Shaping a nanobody against thiosulfate sulfurtransferase

The binder covers a patch of loops and short strands, edged by helices, on thiosulfate sulfurtransferase from Robiginitomaculum sp. Every structure and effect on binding here is a computed estimate, not a measurement.

Target: MLCLQFRHDMKSRHVNVYEAQELLKTTPDMVVLDLRTADEFEMFYIVDAVNLDCESEFFERRINQLDRDVPYLIHCHSGGRSIKVLELFKEHGFKNITHMDGGLREWMHTELPLISNWSI

Starting nanobody: EVQLVESGGGLVQAGGSLGLSCSASGLTVRYNFMGWYRQAPGKQREFVARISTSGKIRYADTVKGRFTISRDNAKNTVYLQMNSLKPEDTAVYYCSSLSPDAAQYWGQGTLVTVSS

Predicted complex (target, then binder):
């Protein structure tokens, strides 16, 4: 196979939660972009994630304010919302977008780092 | 209104050191991802260093071991200490911020010139 290495692919790609964890370790400027609602985000989220509700009326304006050259790892709860907006990121000139399949639901079934505001 | 103001740029000889500061107003550096990017003439802007809201620090491979990012929450200021400078470090250095709700801001930049 003469394909680009996974890590050098400048196009959008899909990863599972374990591949996402590895990618975060090896991509120092990658930002986790949590596309769930603010209420969902306040309950729990991946360490150092930033929240941008992809169903907000302000979503397109907000992504226009983001740096296009930063690699983003995007997710929602299970992948349904985030997959729908993946092409919108590409249309807005984002150069390195990675979609985490399975979303936070799959992440929560691992021992990977998570911030929770509902400890009991 | 959010403002990020860089200072400390200047001319320095190769092998030397220089400290940059980014003074923030309209946001609290403690609650934001704070970072440094740089852009050399004719090149794309590149990541240098970032400190997250949890305090996690990341560096570009090209500066790791030579540059140190830090913050002083009381002064609402972020720093970049640059040691062992090389001519290829010559660039305009920009302070950046990213809030937990994905609001992004940039400073105006400060020029660093490293002479051989």
């Amino acid at each position: 196979m003469l394909c680009l290495q996974f890590r050098h692919d400048m196009k959008s790609r899909h990863v599972n939660v374990y591949e996402a964890q590895e990618l975060l370790k090896t991509t120092p400027d990658m930002v986790v972009l949590d596309l769930r609602t603010a209420d969902e985000f306040e309950m729990f989220y991946i360490v150092d994630a930033v929240n941008l509700d992809c169903e907000s009326e302000f979503f397109e304006r907000r992504i226009n304010q983001l740096d296009r050259d930063v690699p983003y790892l995007i997710h929602c709860h299970s992948g349904g919302r985030s997959i729908k907006v993946l092409e919108l990121f590409k249309e807005h000139g984002f150069k390195n977008i990675t979609h985490m399949d399975g979303g936070l639901r799959e992440w929560m079934h691992t021992e990977l780092p998570l911030i929770s505001n509902w400890s009991i | 209104e959010v403002q990020l103001v860089e200072s400390g740029g200047g001319l320095v000889q190769a092998g030397g050191s220089l400290g940059l500061s980014c003074s923030a107003s309209g946001l609290t550096v403690r609650y934001n991802f704070m970072g440094w990017y740089r852009q050399a003439p004719g090149k794309q802007r590149e990541f240098v260093a970032r400190i997250s809201t949890s305090g996690k620090i990341r560096y570009a491979d090209t500066v790791k071991g030579r540059f140190t990012i830090s913050r002083d929450n009381a002064k609402n200021t972020v720093y970049l200490q640059m040691n062992s400078l090389k001519p290829e470090d010559t660039a305009v250095y920009y302070c950046s911020s990213l809030s937990p709700d994905a609001a992004q801001y940039w400073g105006q930049g400060t020029l660093v010139t490293v002479s051989s």

Numbering runs sequentially along each chain, without an antibody scheme. Residues belong to the binder unless marked as the target's. Each mutant is compared with the parent sequence, meaning the best design so far.

How does the L98P, A102G, A103D, Q104I mutant compare with the parent sequence? It is predicted to bind far more weakly, with no reliable placement on the target. In the parent's CDR3, L98 rests on target V31 and V50, A102 on target L52, and Q104 hydrogen-bonds to the backbone of target D67. Proline and glycine may reshape the loop, while isoleucine lacks a polar tip.

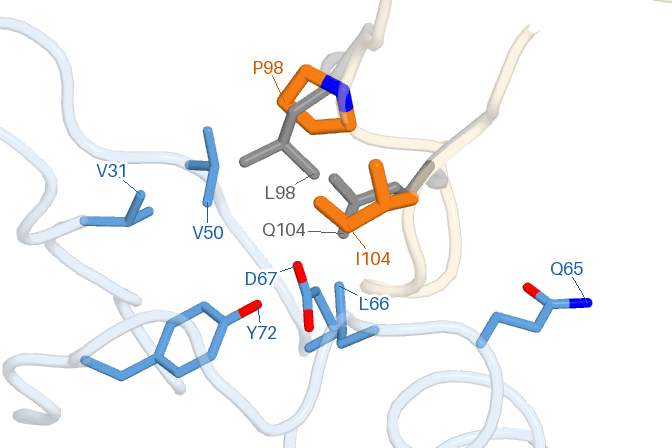
L98P and Q104I are overlaid on the parent's pose near target V31, V50 and D67, with old side chains gray, new ones orange and target residues blue. Only one of the repeated predictions is pictured each time, with dashes for its possible hydrogen bonds; only those that persist from model to model count as bonds in the text.

How does binding shift, if at all, with V29I, F33W, S52Y and I57T? The prediction shifts downward, and the pose becomes uncertain. V29 and I57 had no steady contact, but F33 lay against target D48 and V50, and S52 hydrogen-bonded to that aspartate. Larger rings may crowd this spot.

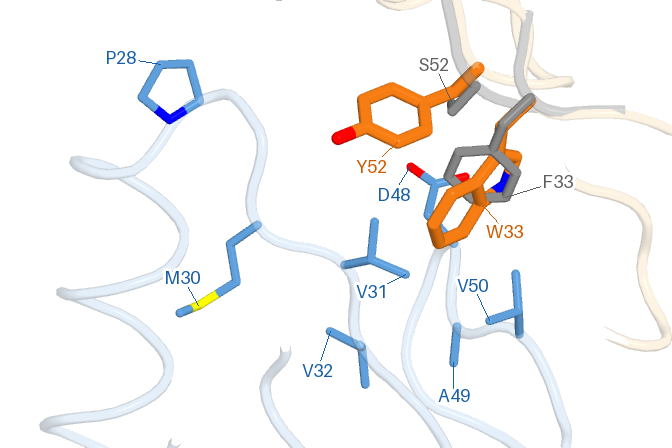
F33W and S52Y are overlaid on the parent's pose near target D48 and V50.

True or false: Y59V, P100Q, A102L and Q104A together outperform the parent sequence? False, the mutant is predicted to fall far short, with no dependable pose. Leucine may be too large where A102 meets target L52, and alanine cannot keep the Q104 side-chain bond to target D67.

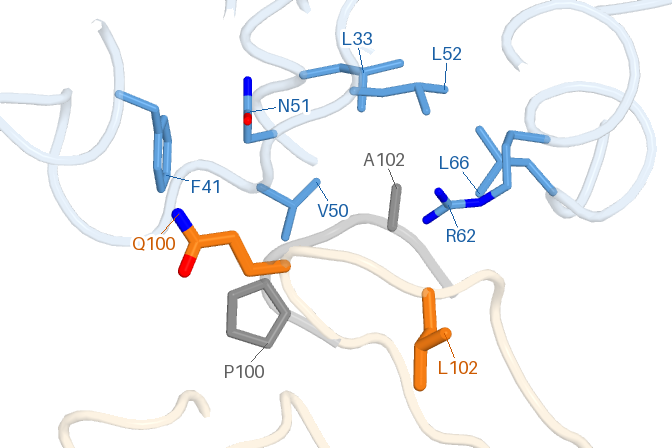
A102L and P100Q are overlaid on the parent's pose near target F41, N51 and L52.

What is the impact of M34V, S52T, P100Q and A103D? Predicted binding strength increases, and all four swaps carry forward. Q100 keeps proline's backbone bond to target N51, and also lies against target F41 and hydrogen-bonds to target Y45. D103 turns a glancing contact with target R62 into a salt bridge. T52 preserves the bond to target D48, T53 gains one, and V34 makes no steady contact. P100Q and A103D both appeared in losing mutants, so a group's result cannot be pinned on each member.

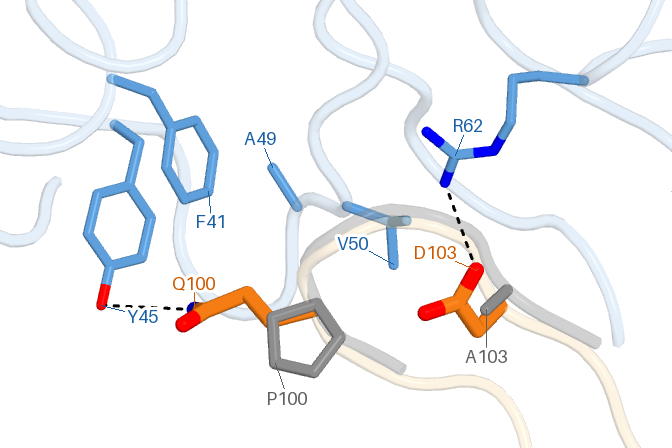
P100Q and A103D are shown with target F41, Y45 and R62.

Would S54K, R58M, L98F and D103Y be a step backward? Yes, predicted binding worsens sharply, and no clear pose emerges. Tyrosine lacks the charge that paired D103 with target R62, lysine lacks the hydroxyl S54 offered target D48, and phenylalanine may overfill the space beside target V31 and V50.

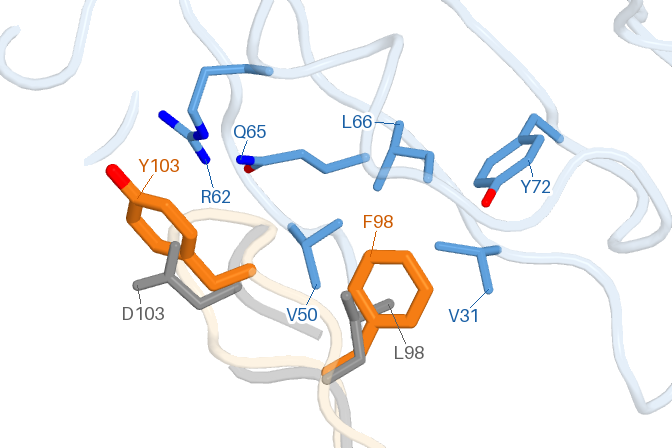
L98F and D103Y are shown with target V31, V50 and R62.

Do R50E, S54H, R58S and S99Q weaken the interaction? Yes, greatly in the model, which cannot place this mutant with confidence. R50 in CDR2 hydrogen-bonded to the backbone of target P28, D29 and M30. Glutamate cannot donate those bonds and may be repelled by target D29.

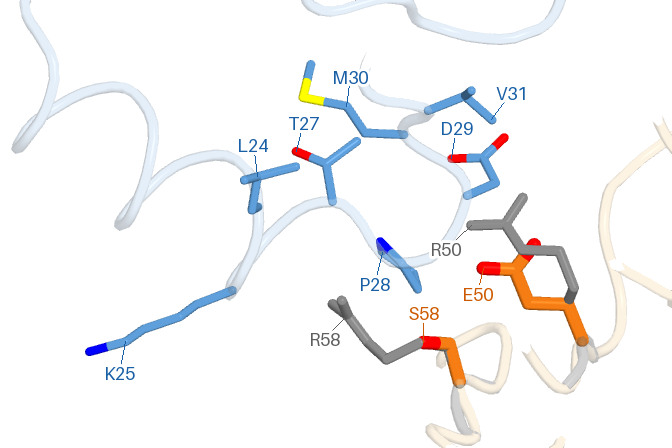
R50E and R58S are overlaid on the parent's pose near target P28, D29 and M30.

How does the Y59L, Q100V, A102V mutant bind relative to the parent sequence? It is expected to bind much more weakly, and its position is unresolved. Valine cannot form the Q100 hydrogen bond to target Y45, and a branched residue at 102 may sit poorly against target L52.

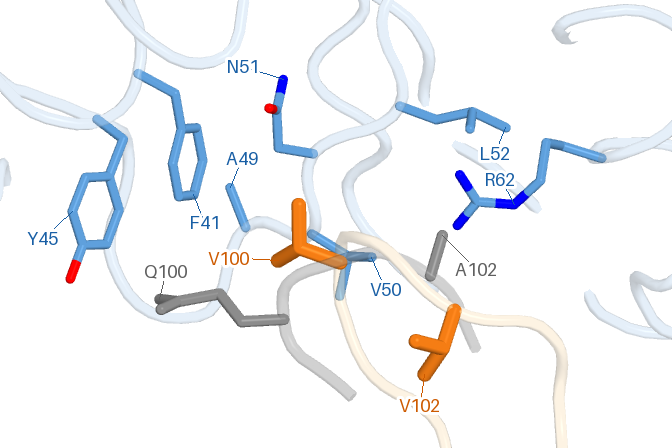
Q100V and A102V are overlaid on the parent's pose near target F41, Y45 and L52.

Which way does binding move with T53V, Q100A and A102M? It moves steeply downward in the prediction, leaving no trustworthy pose. T53 bonded to target D48, and Q100 reached target F41 and Y45. The swaps remove both polar side chains and put a long one beside target L52, where space may be limited.

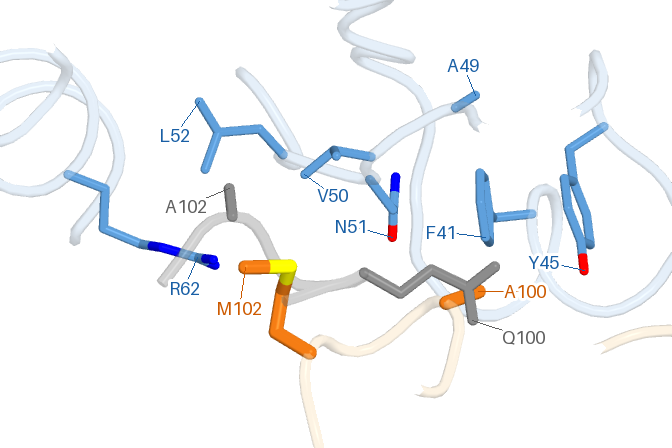
Q100A and A102M are shown with target F41, Y45 and L52.

True or false: the T53I, K56R, D101T, Q104S mutant beats the parent sequence? True, by a wide predicted margin, and it becomes the new parent. R56 lies against target V47, whereas lysine only brushed target D48. I53 bonds to target D48 through its backbone, and T101 retains the backbone bond to target R62. Q100 loses its bond to target Y45, and S104 gives up the bond to target D67, merely grazing target Q65. These contacts do not explain so large a gain.

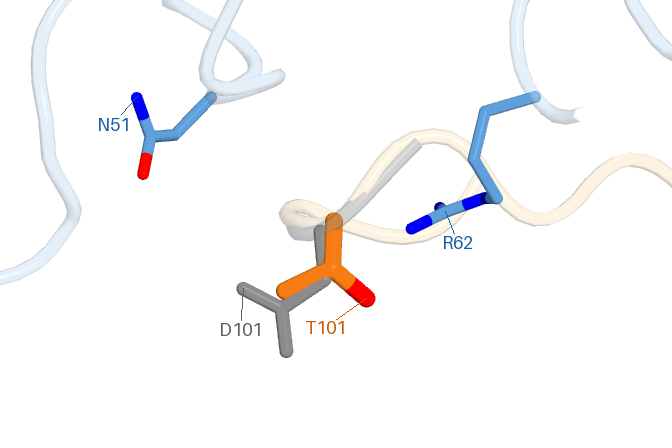
D101T is shown with target N51 and R62.

What do R50Y, R56Y, Y59W and S99F do to binding strength? It is computed to drop heavily, with no settled pose. Tyrosine is unlikely to reproduce the R50 bonds along target P28 to M30, and the other rings add bulk, including where R56 met target V47.

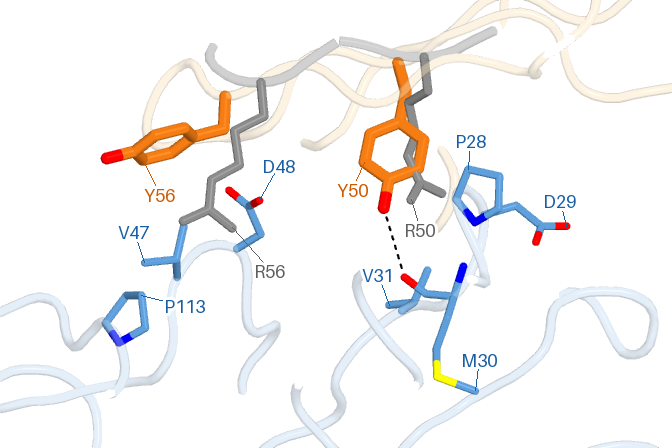
R50Y and R56Y are shown with target P28, D29, M30 and V47.

Would S54I, S99N, T101K and S104T set the binder back? Yes, predicted binding is far worse, although the mutant still has a pose. I54 touches target V47 and D48 and keeps its backbone bond to the latter, but serine's hydroxyl bond is gone, and R56 loses contact with target V47. K101 keeps the backbone bond to target R62 while bringing a like charge near it. Either swap could contribute; N99 and T104 only skim the surface.

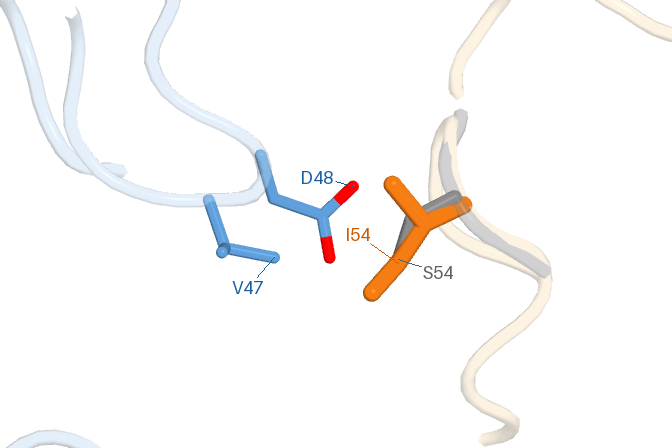
S54I is shown with target V47 and D48.

Do F33W, I53T and Q100P loosen the interaction? Yes, it is modelled as much weaker, with the placement in doubt. Two swaps restore starting residues, and proline gives up the reach of Q100 toward target F41. Tryptophan may again crowd target D48 and V50, though it is never tested alone.

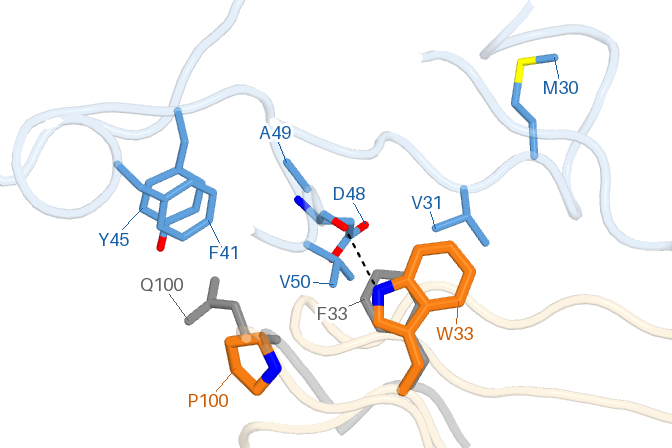
F33W and Q100P are shown with target F41, D48 and V50.

How does the Y31D, F33T, R58N mutant measure up to the parent sequence? It is predicted to bind more tightly, and all three swaps are kept. Position 31 makes no steady contact either way, T33 gives up phenylalanine's contacts with target D48 and V50, and N58 rests on target P28 as arginine did. Q100 regains its bond to target Y45, while I53 loses its backbone bond to target D48. Less bulk may let the binder settle better, but the contacts leave the cause open.

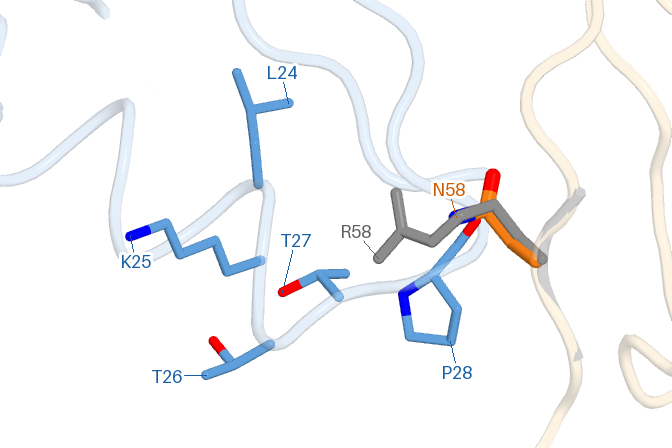
R58N is shown with target L24 to P28.

Does binding shift with S54D, N58H and S99R? It shifts far downward in the model, and the pose is indeterminate. S54 hydrogen-bonded to target D48, which would probably repel another aspartate. Arginine also adds length and charge where S99 only grazed target V50.

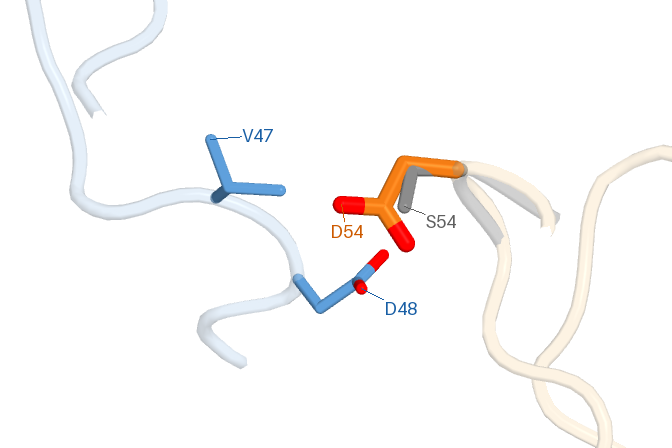
S54D is overlaid on the parent's pose near target V47 and D48.

True or false: R56T, Q100I, T101S and S104K improve on the parent sequence? False, the mutant is expected to do far worse and has no credible pose. In this parent, R56 both touches target V47 and forms a salt bridge with target D48, which uncharged threonine cannot make. Isoleucine likewise cannot replace the Q100 bond to target Y45.

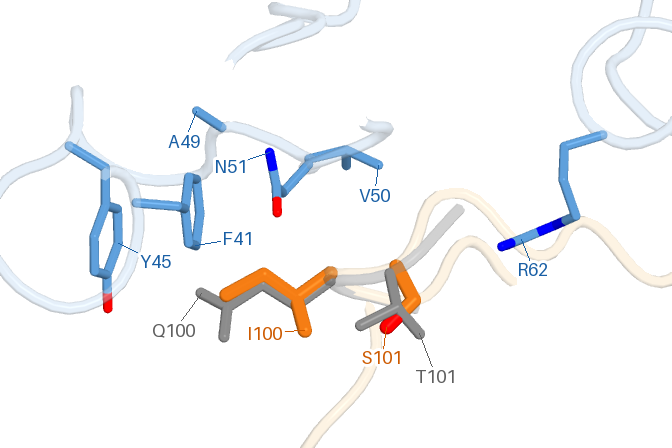
Q100I and T101S are overlaid on the parent's pose near target F41, Y45 and R62.

What effect do T52L, I53F, L98Y and A102R have? Predicted binding strength decreases greatly, with no firm placement. Leucine removes the T52 hydroxyl that bonded to target D48. Tyrosine and arginine bring large polar groups to the greasy patch of target V31, V50 and L52, which probably suits the smaller L98 and A102.

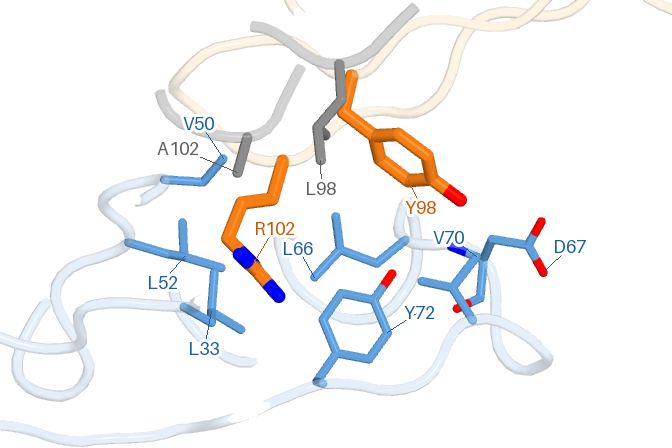
A102R and L98Y are overlaid on the parent's pose near target V50 and L52.

Would R50A, Y59W and S99L be a step backward? Yes, a large one by prediction, and the pose is unclear. Alanine cannot reach the backbone of target P28 to M30 as R50 did, while the other swaps enlarge residues that made only faint contact.

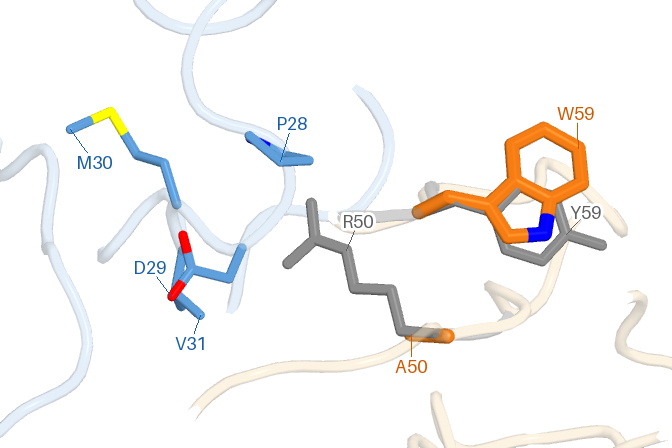
R50A and Y59W are overlaid on the parent's pose near target P28, D29 and M30.

The best design overall is the mutant that added Y31D, F33T and R58N to the two earlier sets of retained swaps. It is predicted to bind far better than the start, with a confidently modelled interface.

Final nanobody: EVQLVESGGGLVQAGGSLGLSCSASGLTVRDNTVGWYRQAPGKQREFVARITISGRINYADTVKGRFTISRDNAKNTVYLQMNSLKPEDTAVYYCSSLSQTADSYWGQGTLVTVSS

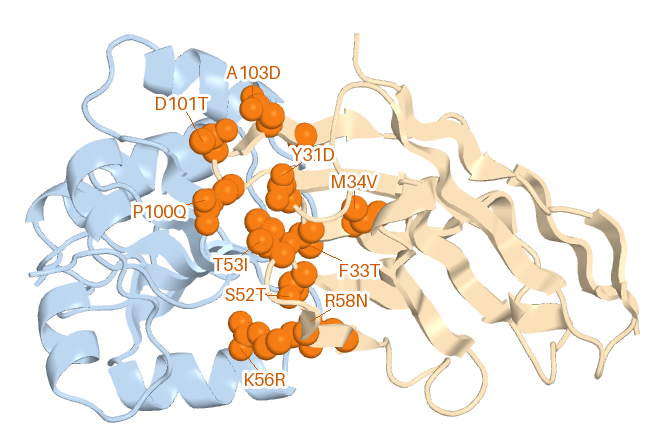
The final complex is shown with the target pale blue, the binder pale orange and side chains that differ from the start as orange spheres.

Because swaps always came in groups, preferences at single positions are inferences. The predictions favor arginine at 50 to bond along the backbone of target P28 to M30, with F47 and N58 lying against that loop. Around target D48 they favor small hydroxyl side chains at 52 and 54, plus arginine at 56, which also covers target V47. Framework R45 pairs with target D67.

In CDR3, they favor modest nonpolar residues, L98 and A102, against target V31, V50 and L52. Glutamine at 100 reaches target F41 and Y45 while its backbone bonds to target N51. Target R62 takes a backbone bond from T101 and a salt bridge from D103.

The predictions argue against replacing R50 or S54, enlarging 33, 98, 99 or 102, and placing like charges beside target D29, D48 or R62.